# Side-chain swaps in a minibinder against a Legionella CBS domain protein

Target, a CBS domain protein from Legionella: MQVKEIMTSKPEFLLTTATITEAAKKMRELDTGFLPIGDKEKDKIVGILTDRDLVISALANKNPLDTPVKNVMHKDVWYCFESDDVKKAHESMKEKKIRRLIVLNKDKKLSGVLSLGDIALHCDTKLSGEALKKISVH

Starting minibinder, 71 residues: SDYLEENPTPEQEREFERLLREAQRRVANPEDDIALFRAFVALIEDDVENFLAYLQLFARYVARQRARRAQ

Co-folded model of the target and the binder:
């Protein structure tokens, strides 16, 4: 099975110029602790941001709430391709000790996000009935 | 399921049985496969290494339970 068959295909992302407040509101709206960060001029994903990053920025480092996300994001983007085998993508998650990957198409444009939660929803069709697709794993 | 199929080790099978019993203790009705699945996933959510193996073992368990209930 390819990653594109089980991934979250709603590629909501923020631009590098978005604020940490806007990021927190977007995470609440989408019920996620993870956002891809894009650069409009480069037309690509240039970072990732987690809810942990926001807590550290705002509370530990006391950064202003209008701080741009580019100042606090992780610039090492962990990704896979939408045509990759799901087992290969999971091996990447094990190697990097992460629970999510950015998914790119053949042109290296954002196509989706793959999480362990997506894998759980599709691990077995006998188990994964329609109700299990609503399970969120954080 | 062949793309997610693992060959669980005996150690993974023993740990799965322990995790399954713990999930069963945490739910009001262990015959509710969805409630049991949610409790089980919560126990393994940080175990990236074994995640697929435990999910496969859980799917096998539920398949056996559903077959018994249909008899």
């Amino acid at each position: 099975m390819q990653v594109k068959e089980i991934m979250t295909s709603k590629p909501e992302f923020l631009l590098t110029t978005a604020t940490i407040t806007e990021a927190a509101k977007k995470m609440r709206e989408l019920d996620t602790g993870f956002l891809p960060i894009g650069d409009k001029e480069k037309d690509k994903i240039v970072g990732i941001l987690t809810d942990r990053d926001l807590v550290i920025s705002a509370l530990a480092n006391k950064n202003p709430l209008d701080t741009p996300v580019k100042n606090v994001m992780h610039k090492d983007v962990w990704y896979c391709f939408e045509s990759d085998d799901v087992k290969k993508a999971h091996e990447s998650m094990k190697e990097k000790k992460i629970r999510r990957l950015i998914v790119l198409n053949k042109d290296k444009k954002l196509s989706g996000v793959l999480s362990l939660g997506d894998i759980a929803l599709h691990c077995d069709t006998k188990l994964s009935g329609e109700a299990l697709k609503k399970i969120s794993v954080h | 399921s062949d793309y997610l199929e693992e060959n669980p080790t005996p150690e993974q099978e023993r740990e799965f049985e322990r995790l399954l019993r713990e999930a069963q203790r945490r739910v009001a009705n262990p015959e509710d496969d969805i409630a049991l699945f949610r409790a089980f996933v919560a126990l393994i959510e940080d175990d990236v290494e074994n995640f697929l193996a435990y999910l496969q073992l859980f799917a096998r368990y539920v398949a056996r339970q559903r077959a018994r209930r249909a008899q």

The target site was mostly helical. It combined nonpolar side chains (Met93, Leu116, Ile119, Ala120, Cys123, Leu127) with polar and charged ones (Lys87, His90, Lys94, Asp124, Ser128, Glu130), and a loop contributed Ile98 and Arg99. All structures and effects on binding were computed, and none was tested by experiment. Each trial applied swaps to the running best binder and was judged against it.

Trial 1. Tyr3Val + Val41Ala + Asp46Gly + Glu49Ser made the starting design less likely to bind, by the model. The swaps shortened two loop side chains and one each in helices 2 and 3, removing two negative charges. Neither design could be placed reliably on the target, so no contact explained the decline.

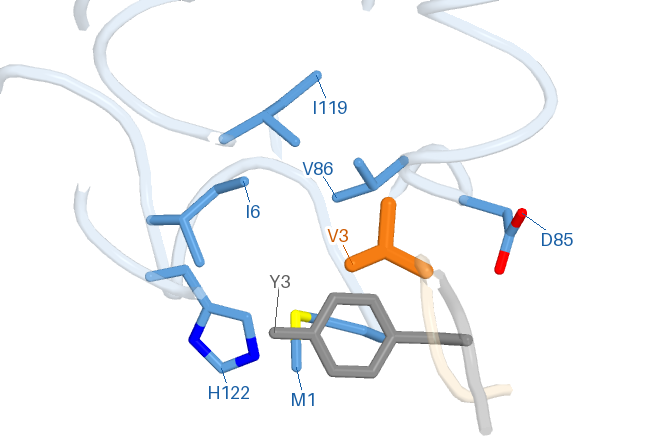
Tyr3Val, with the old side chain in gray, the new one in orange, and target residues including Met1, Val86 and Ile119 in blue. Dashes in these pictures mark polar contacts in a single prediction; the text counts only contacts that most of the models share.

Trial 2. With Glu5Phe + Val48Glu + Ala59Asp + Val62Arg, binding was predicted to be less likely. A loop gained an aromatic ring, and three nonpolar residues of helix 3 became charged. This may have spoiled a surface suited to burial, but the binder's position remained uncertain.

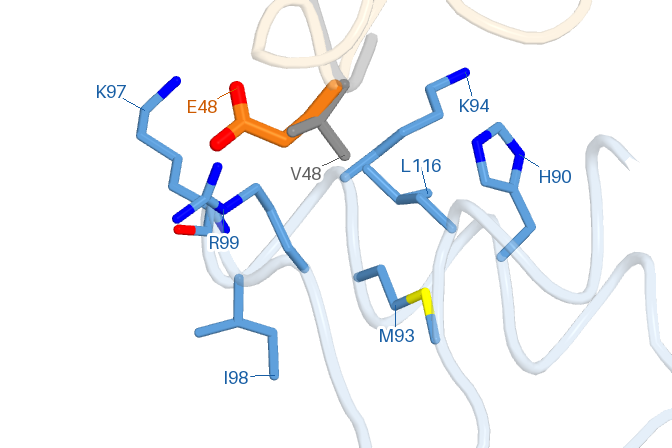
Val48Glu, shown with target Met93, Lys94, Ile98 and Arg99.

Trial 3. Leu19Ala + Leu52Phe + Tyr54Phe + Ala59Phe lowered the modeled likelihood of binding. Helix 1 lost a large aliphatic side chain, while helix 3 gained two rings and lost a hydroxyl. The added aromatic bulk brought no defined interface.

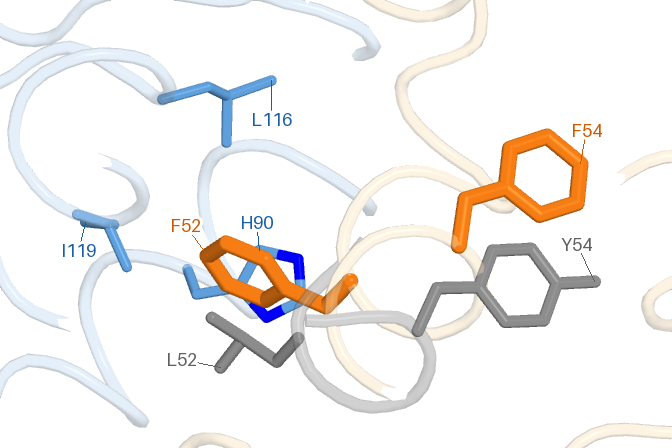
Leu52Phe and Tyr54Phe, with target His90, Leu116 and Ile119.

Trial 4. Phe51Tyr + Arg66Tyr gave a design that the model considered less likely to bind. Both swaps lay in helix 3, one adding a hydroxyl to a ring and the other replacing a flexible cation with an aromatic group. Without a dependable complex, the cause stayed open.

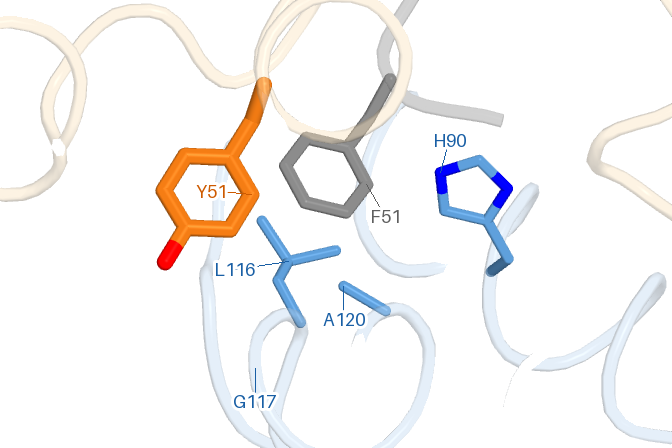
Phe51Tyr, with target His90, Leu116, Gly117 and Ala120.

Trial 5. After Glu6Trp + Val48Thr, the design was less likely to bind, by the model. A loop carboxylate became a bulky indole, and a helix 3 valine gave way to a polar residue of similar shape. There were again no trustworthy contacts to compare.

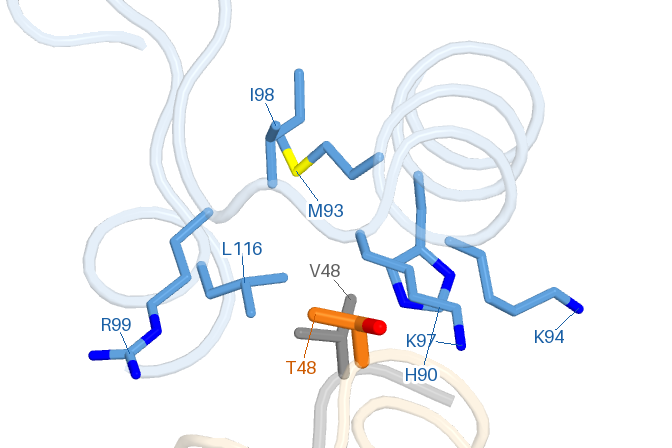
Val48Thr, with target His90, Met93, Ile98 and Leu116.

Trial 6. Ser1Ile + Arg38Ile + Val48Phe + Leu55Tyr reduced the predicted chance of binding. The N-terminus became more hydrophobic, helix 2 lost a positive charge, and helix 3 took on two rings. The binding geometry was still unresolved, and the starting design remained the running best.

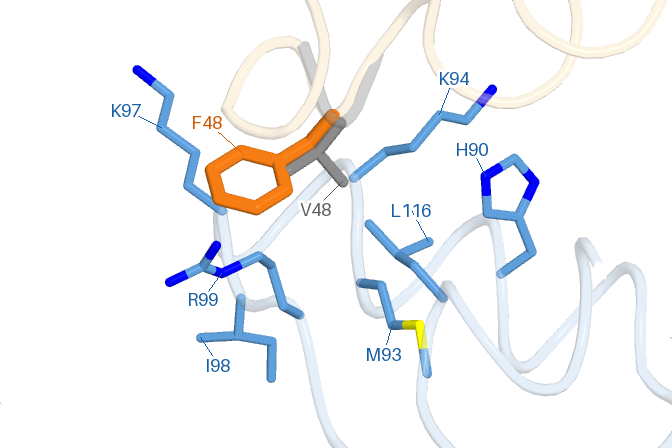
Val48Phe, with target His90, Met93, Lys94 and Ile98.

Trial 7. Ile34Leu + Asp46Trp + Phe58Val + Ala59Leu made the design far more likely to bind, by the model, and all four swaps were carried forward. The binder now took up a well-defined position. Leu34 in helix 2 rested against target Ser128, and Trp46, in the loop before helix 3, lay against target Arg99. In helix 3, Leu59 met target Cys123 and Leu127, while Val58 made no lasting contact. Leucine plausibly reached a nonpolar patch that alanine was too short to cover, although no single swap could be credited.

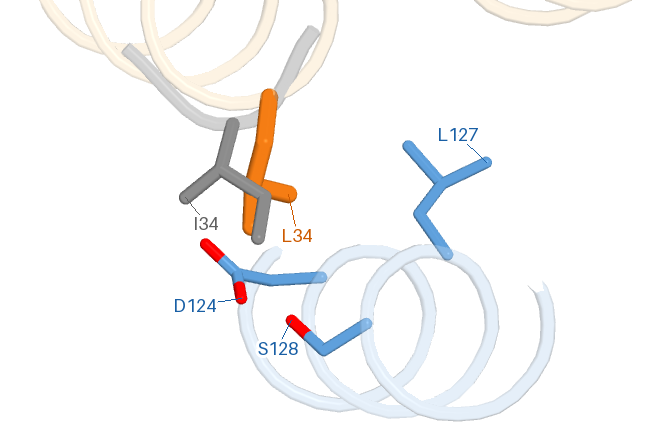
Ile34Leu, with the old binder overlaid on the new pose, beside target Asp124, Leu127 and Ser128.

Trial 8. With Trp46Asp + Gln71Ala, binding was predicted to be more likely, and this design became the running best. The restored Asp46 formed a salt bridge with target Arg99 in place of the ring contact. The C-terminal residue had no steady partner on the target before or after. Charge pairing suits an arginine, but the gain could not be assigned to it apart from the terminal swap.

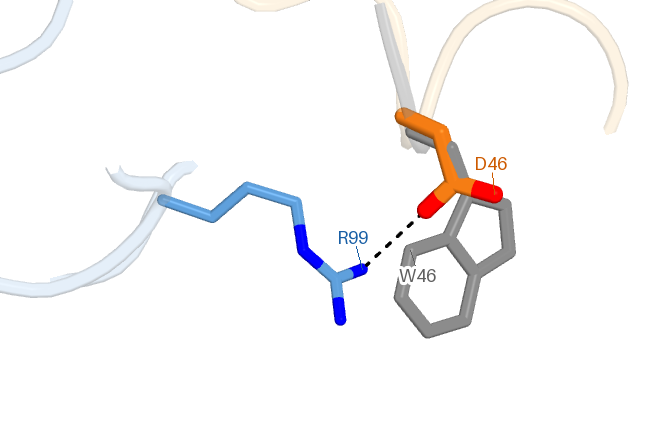
Trp46Asp, with target Arg99.

Trial 9. Tyr3Val + Arg38Tyr left the design far less likely to bind, by the model, and its placement became uncertain again. Tyr3, in the N-terminal loop, had covered target Met1, Val86, Lys87 and Ile119. Arg38 in helix 2 had lain against target Asp124 and formed a salt bridge with it. Valine lacks the ring's reach and tyrosine cannot supply the charge, so either loss could have undone the interface.

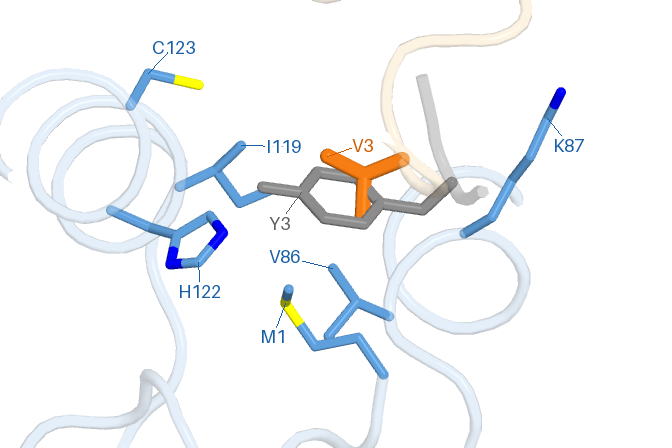
Tyr3Val, with target Met1, Val86, Lys87 and Ile119.

Trial 10. Glu6Lys + Asp46Gly lowered the computed likelihood of binding. Two loop salt bridges disappeared, from Glu6 to target Lys87 and from Asp46 to target Arg99, and neither new residue engaged the target consistently. Tyr3 picked up target His122, but binder Glu5 came close to the similarly charged target Glu91. Poorer charge matching was a reasonable explanation.

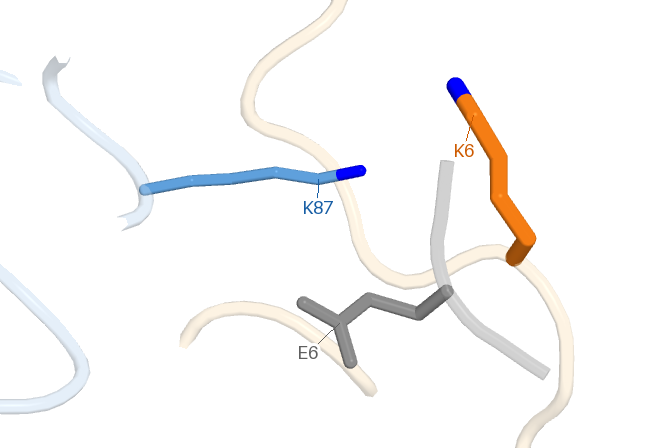
Glu6Lys, with target Lys87.

Trial 11. After Ser1Gly + Glu6Ala + Gln56Ser + Leu59Glu, the design was about as likely to bind as before, by the model, and the swaps were not kept. Target Lys87 lost its salt bridge with Glu6 and its contact with Tyr3. Glu59 paired with target Lys126 instead of covering target Cys123 and Leu127. Position 1 gave up a glancing contact, and position 56 remained unengaged. Meanwhile, Leu55 reached target Ile119 and Ala120, and Val62 reached target Leu127, so gains may have offset losses.

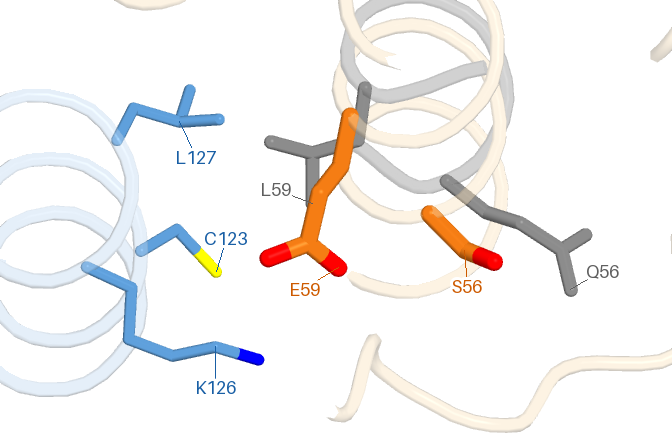
Leu59Glu and Gln56Ser, with target Cys123, Lys126 and Leu127.

Trial 12. Tyr3Glu + Leu4Gly + Phe37Tyr + Leu59Tyr made binding less likely in the model. Glu3 kept none of the tyrosine's contacts, and position 4 stayed marginal. Tyr37 in helix 2 retained the phenylalanine's contacts with target Cys123, Asp124 and Leu127, adding a hydrogen bond to the backbone of target Ala120. Tyr59 kept the leucine's partners and added target Lys126. Binder Leu55 and Val62 also gained contacts, but Phe51 parted from target Ile119, and Arg66 lost its salt bridge with target Glu130. The losses apparently outweighed the additions.

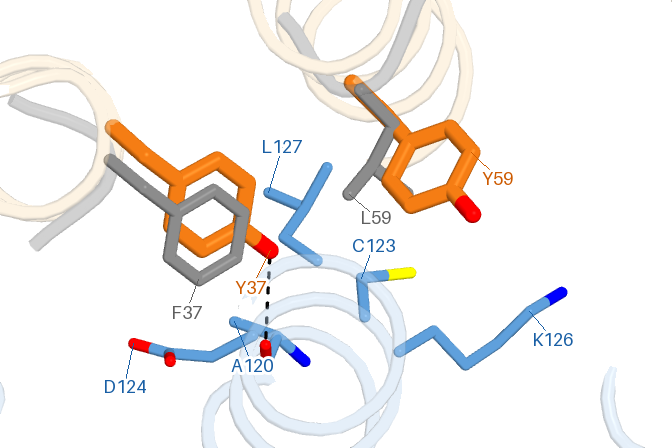
Phe37Tyr and Leu59Tyr, with target Ala120, Cys123, Asp124, Lys126 and Leu127.

Trial 13. Asp46Trp + Gln56Glu gave a design more likely to bind, by the model, and it became the running best. Trp46 again leaned on target Arg99 in place of the salt bridge, while Glu56, like the glutamine, had no stable target contact. Leu55 gained target Ile119, and Tyr3 withdrew from target Met1, Val86 and Lys87. Opposite swaps at position 46 had now each accompanied a gain, so neither residue was shown to be superior. This design differed from that of trial 7 only by Gln56Glu + Gln71Ala, whose joint benefit was not explained by direct contacts.

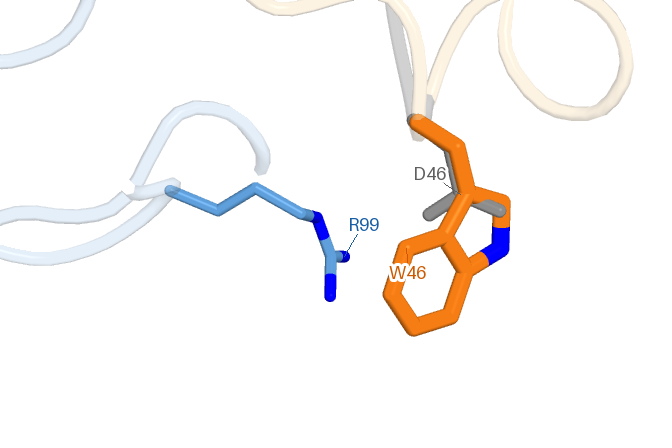
Asp46Trp, with target Arg99.

Trial 14. With Leu4Arg + Leu52Met, predicted binding became far less likely. Leu4 had only grazed target Lys87 and Cys123, and Arg4 found no regular partner. In helix 3, Met52 kept the leucine's contacts with target His90 and Ile119 but lost target Lys87. Glu5 also lost its backbone hydrogen bond to that lysine. Val48 and Leu55 separated from target Ile98 and Ile119, respectively, though Phe51 regained the latter. A positive charge near the lysine, or a more flexible side chain at position 52, may have unsettled the fit.

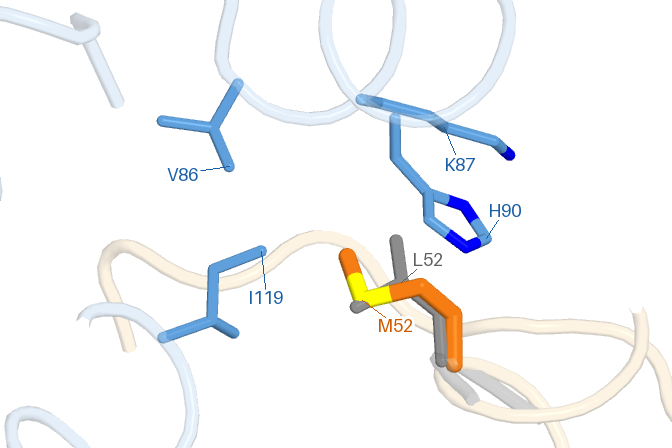
Leu52Met, with target Val86, Lys87, His90 and Ile119.

Trial 15. Leu34Met + Phe51Trp + Leu59Met + Val62Thr sharply reduced the modeled chance of binding. Previously, Leu34 and Leu59 had both met target Leu127, Val62 had brushed it, and Phe51 had rested on target Leu116. The binder now moved to another surface, with Met34 against target Ile56 and Ser57, and Trp51 against target Met27, Asp51 and Leu54. Met59 and Thr62 made only faint contact, while binder Arg38 and Val48 lost packing at the original site. The larger ring or the altered side chains around target Leu127 may have fitted that site poorly.

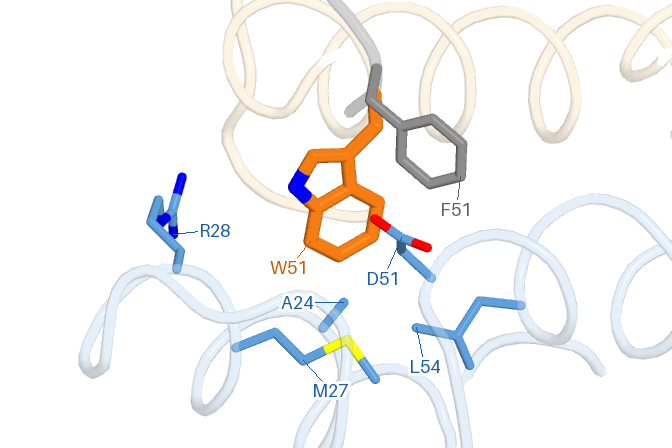
Phe51Trp, with the old binder overlaid on the new pose, beside target Met27, Asp51 and Leu54.

Trial 16. Leu4Phe + Leu34Ala + Trp46Asp + Val48Pro made the design far less likely to bind, by the model. Phe4 gained target Ile119 and Cys123, and Asp46 paired with target Arg99, but Ala34 no longer reached target Leu127 or Ser128. Val48 had nestled among target Met93, Lys94, Ile98, Arg99 and Leu116. Pro48 kept its backbone hydrogen bond to target His90 but otherwise met only target Lys97 and Ile98. Leu52 and Leu55 lost target Ile119 as Phe51 gained it. Since Asp46 had been tolerated earlier, reduced packing at positions 34 and 48 was a plausible, unproven cause.

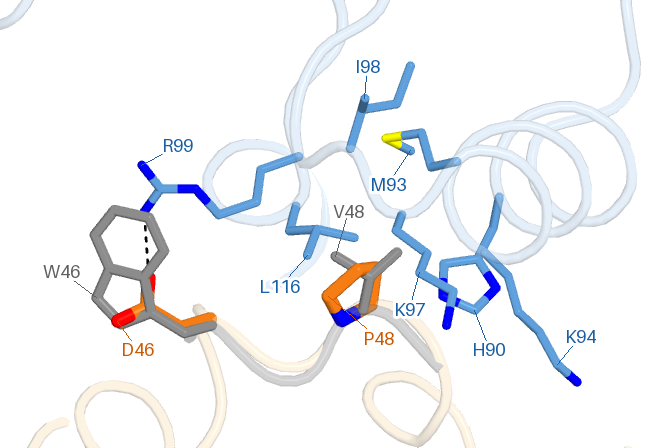
Val48Pro and Trp46Asp, with target His90, Met93, Lys97, Ile98 and Arg99.

The overall best design came from trial 13 and carried Ile34Leu + Asp46Trp + Gln56Glu + Phe58Val + Ala59Leu + Gln71Ala. By the model, it was far more likely to bind than the start and had a well-defined interface.

Final sequence: SDYLEENPTPEQEREFERLLREAQRRVANPEDDLALFRAFVALIEWDVENFLAYLELVLRYVARQRARRAA

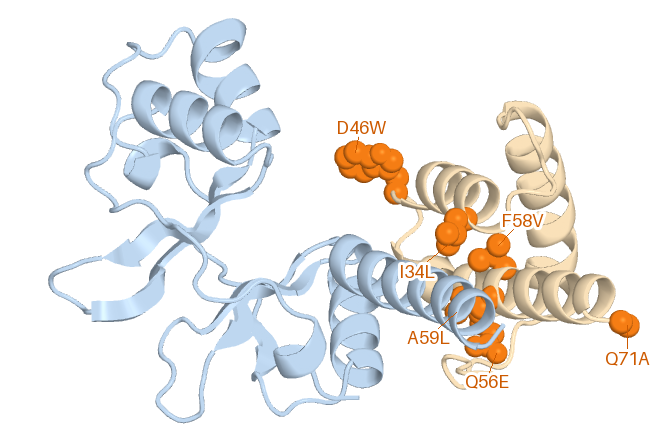
The whole final complex, with the target in pale blue, the binder in pale orange, and side chains that differ from the start as orange spheres.

The predictions favored a largely nonpolar face on binder helix 3. A compact valine at 48 sat among target Met93, Ile98 and Leu116, while Phe51, Leu52, Leu55 and Leu59 followed the target surface from Leu116 through Ile119 and Cys123 to Leu127. Helix 2 extended this face with Leu34, Phe37 and Val41. Complementary charges bordered it, pairing binder Glu6, Arg38 and Arg66 with target Lys87, Asp124 and Glu130, respectively. At position 46, either tryptophan or aspartate suited target Arg99.

Because swaps always came in groups, individual cautions remained tentative. The predictions disfavored designs that removed Arg38, replaced Val48, shortened Leu34, dropped both loop contacts at positions 6 and 46, or put methionines in place of interface leucines. They favored keeping the close nonpolar fit and its bordering charge pairs over adding rings or hydrogen bonds at their expense.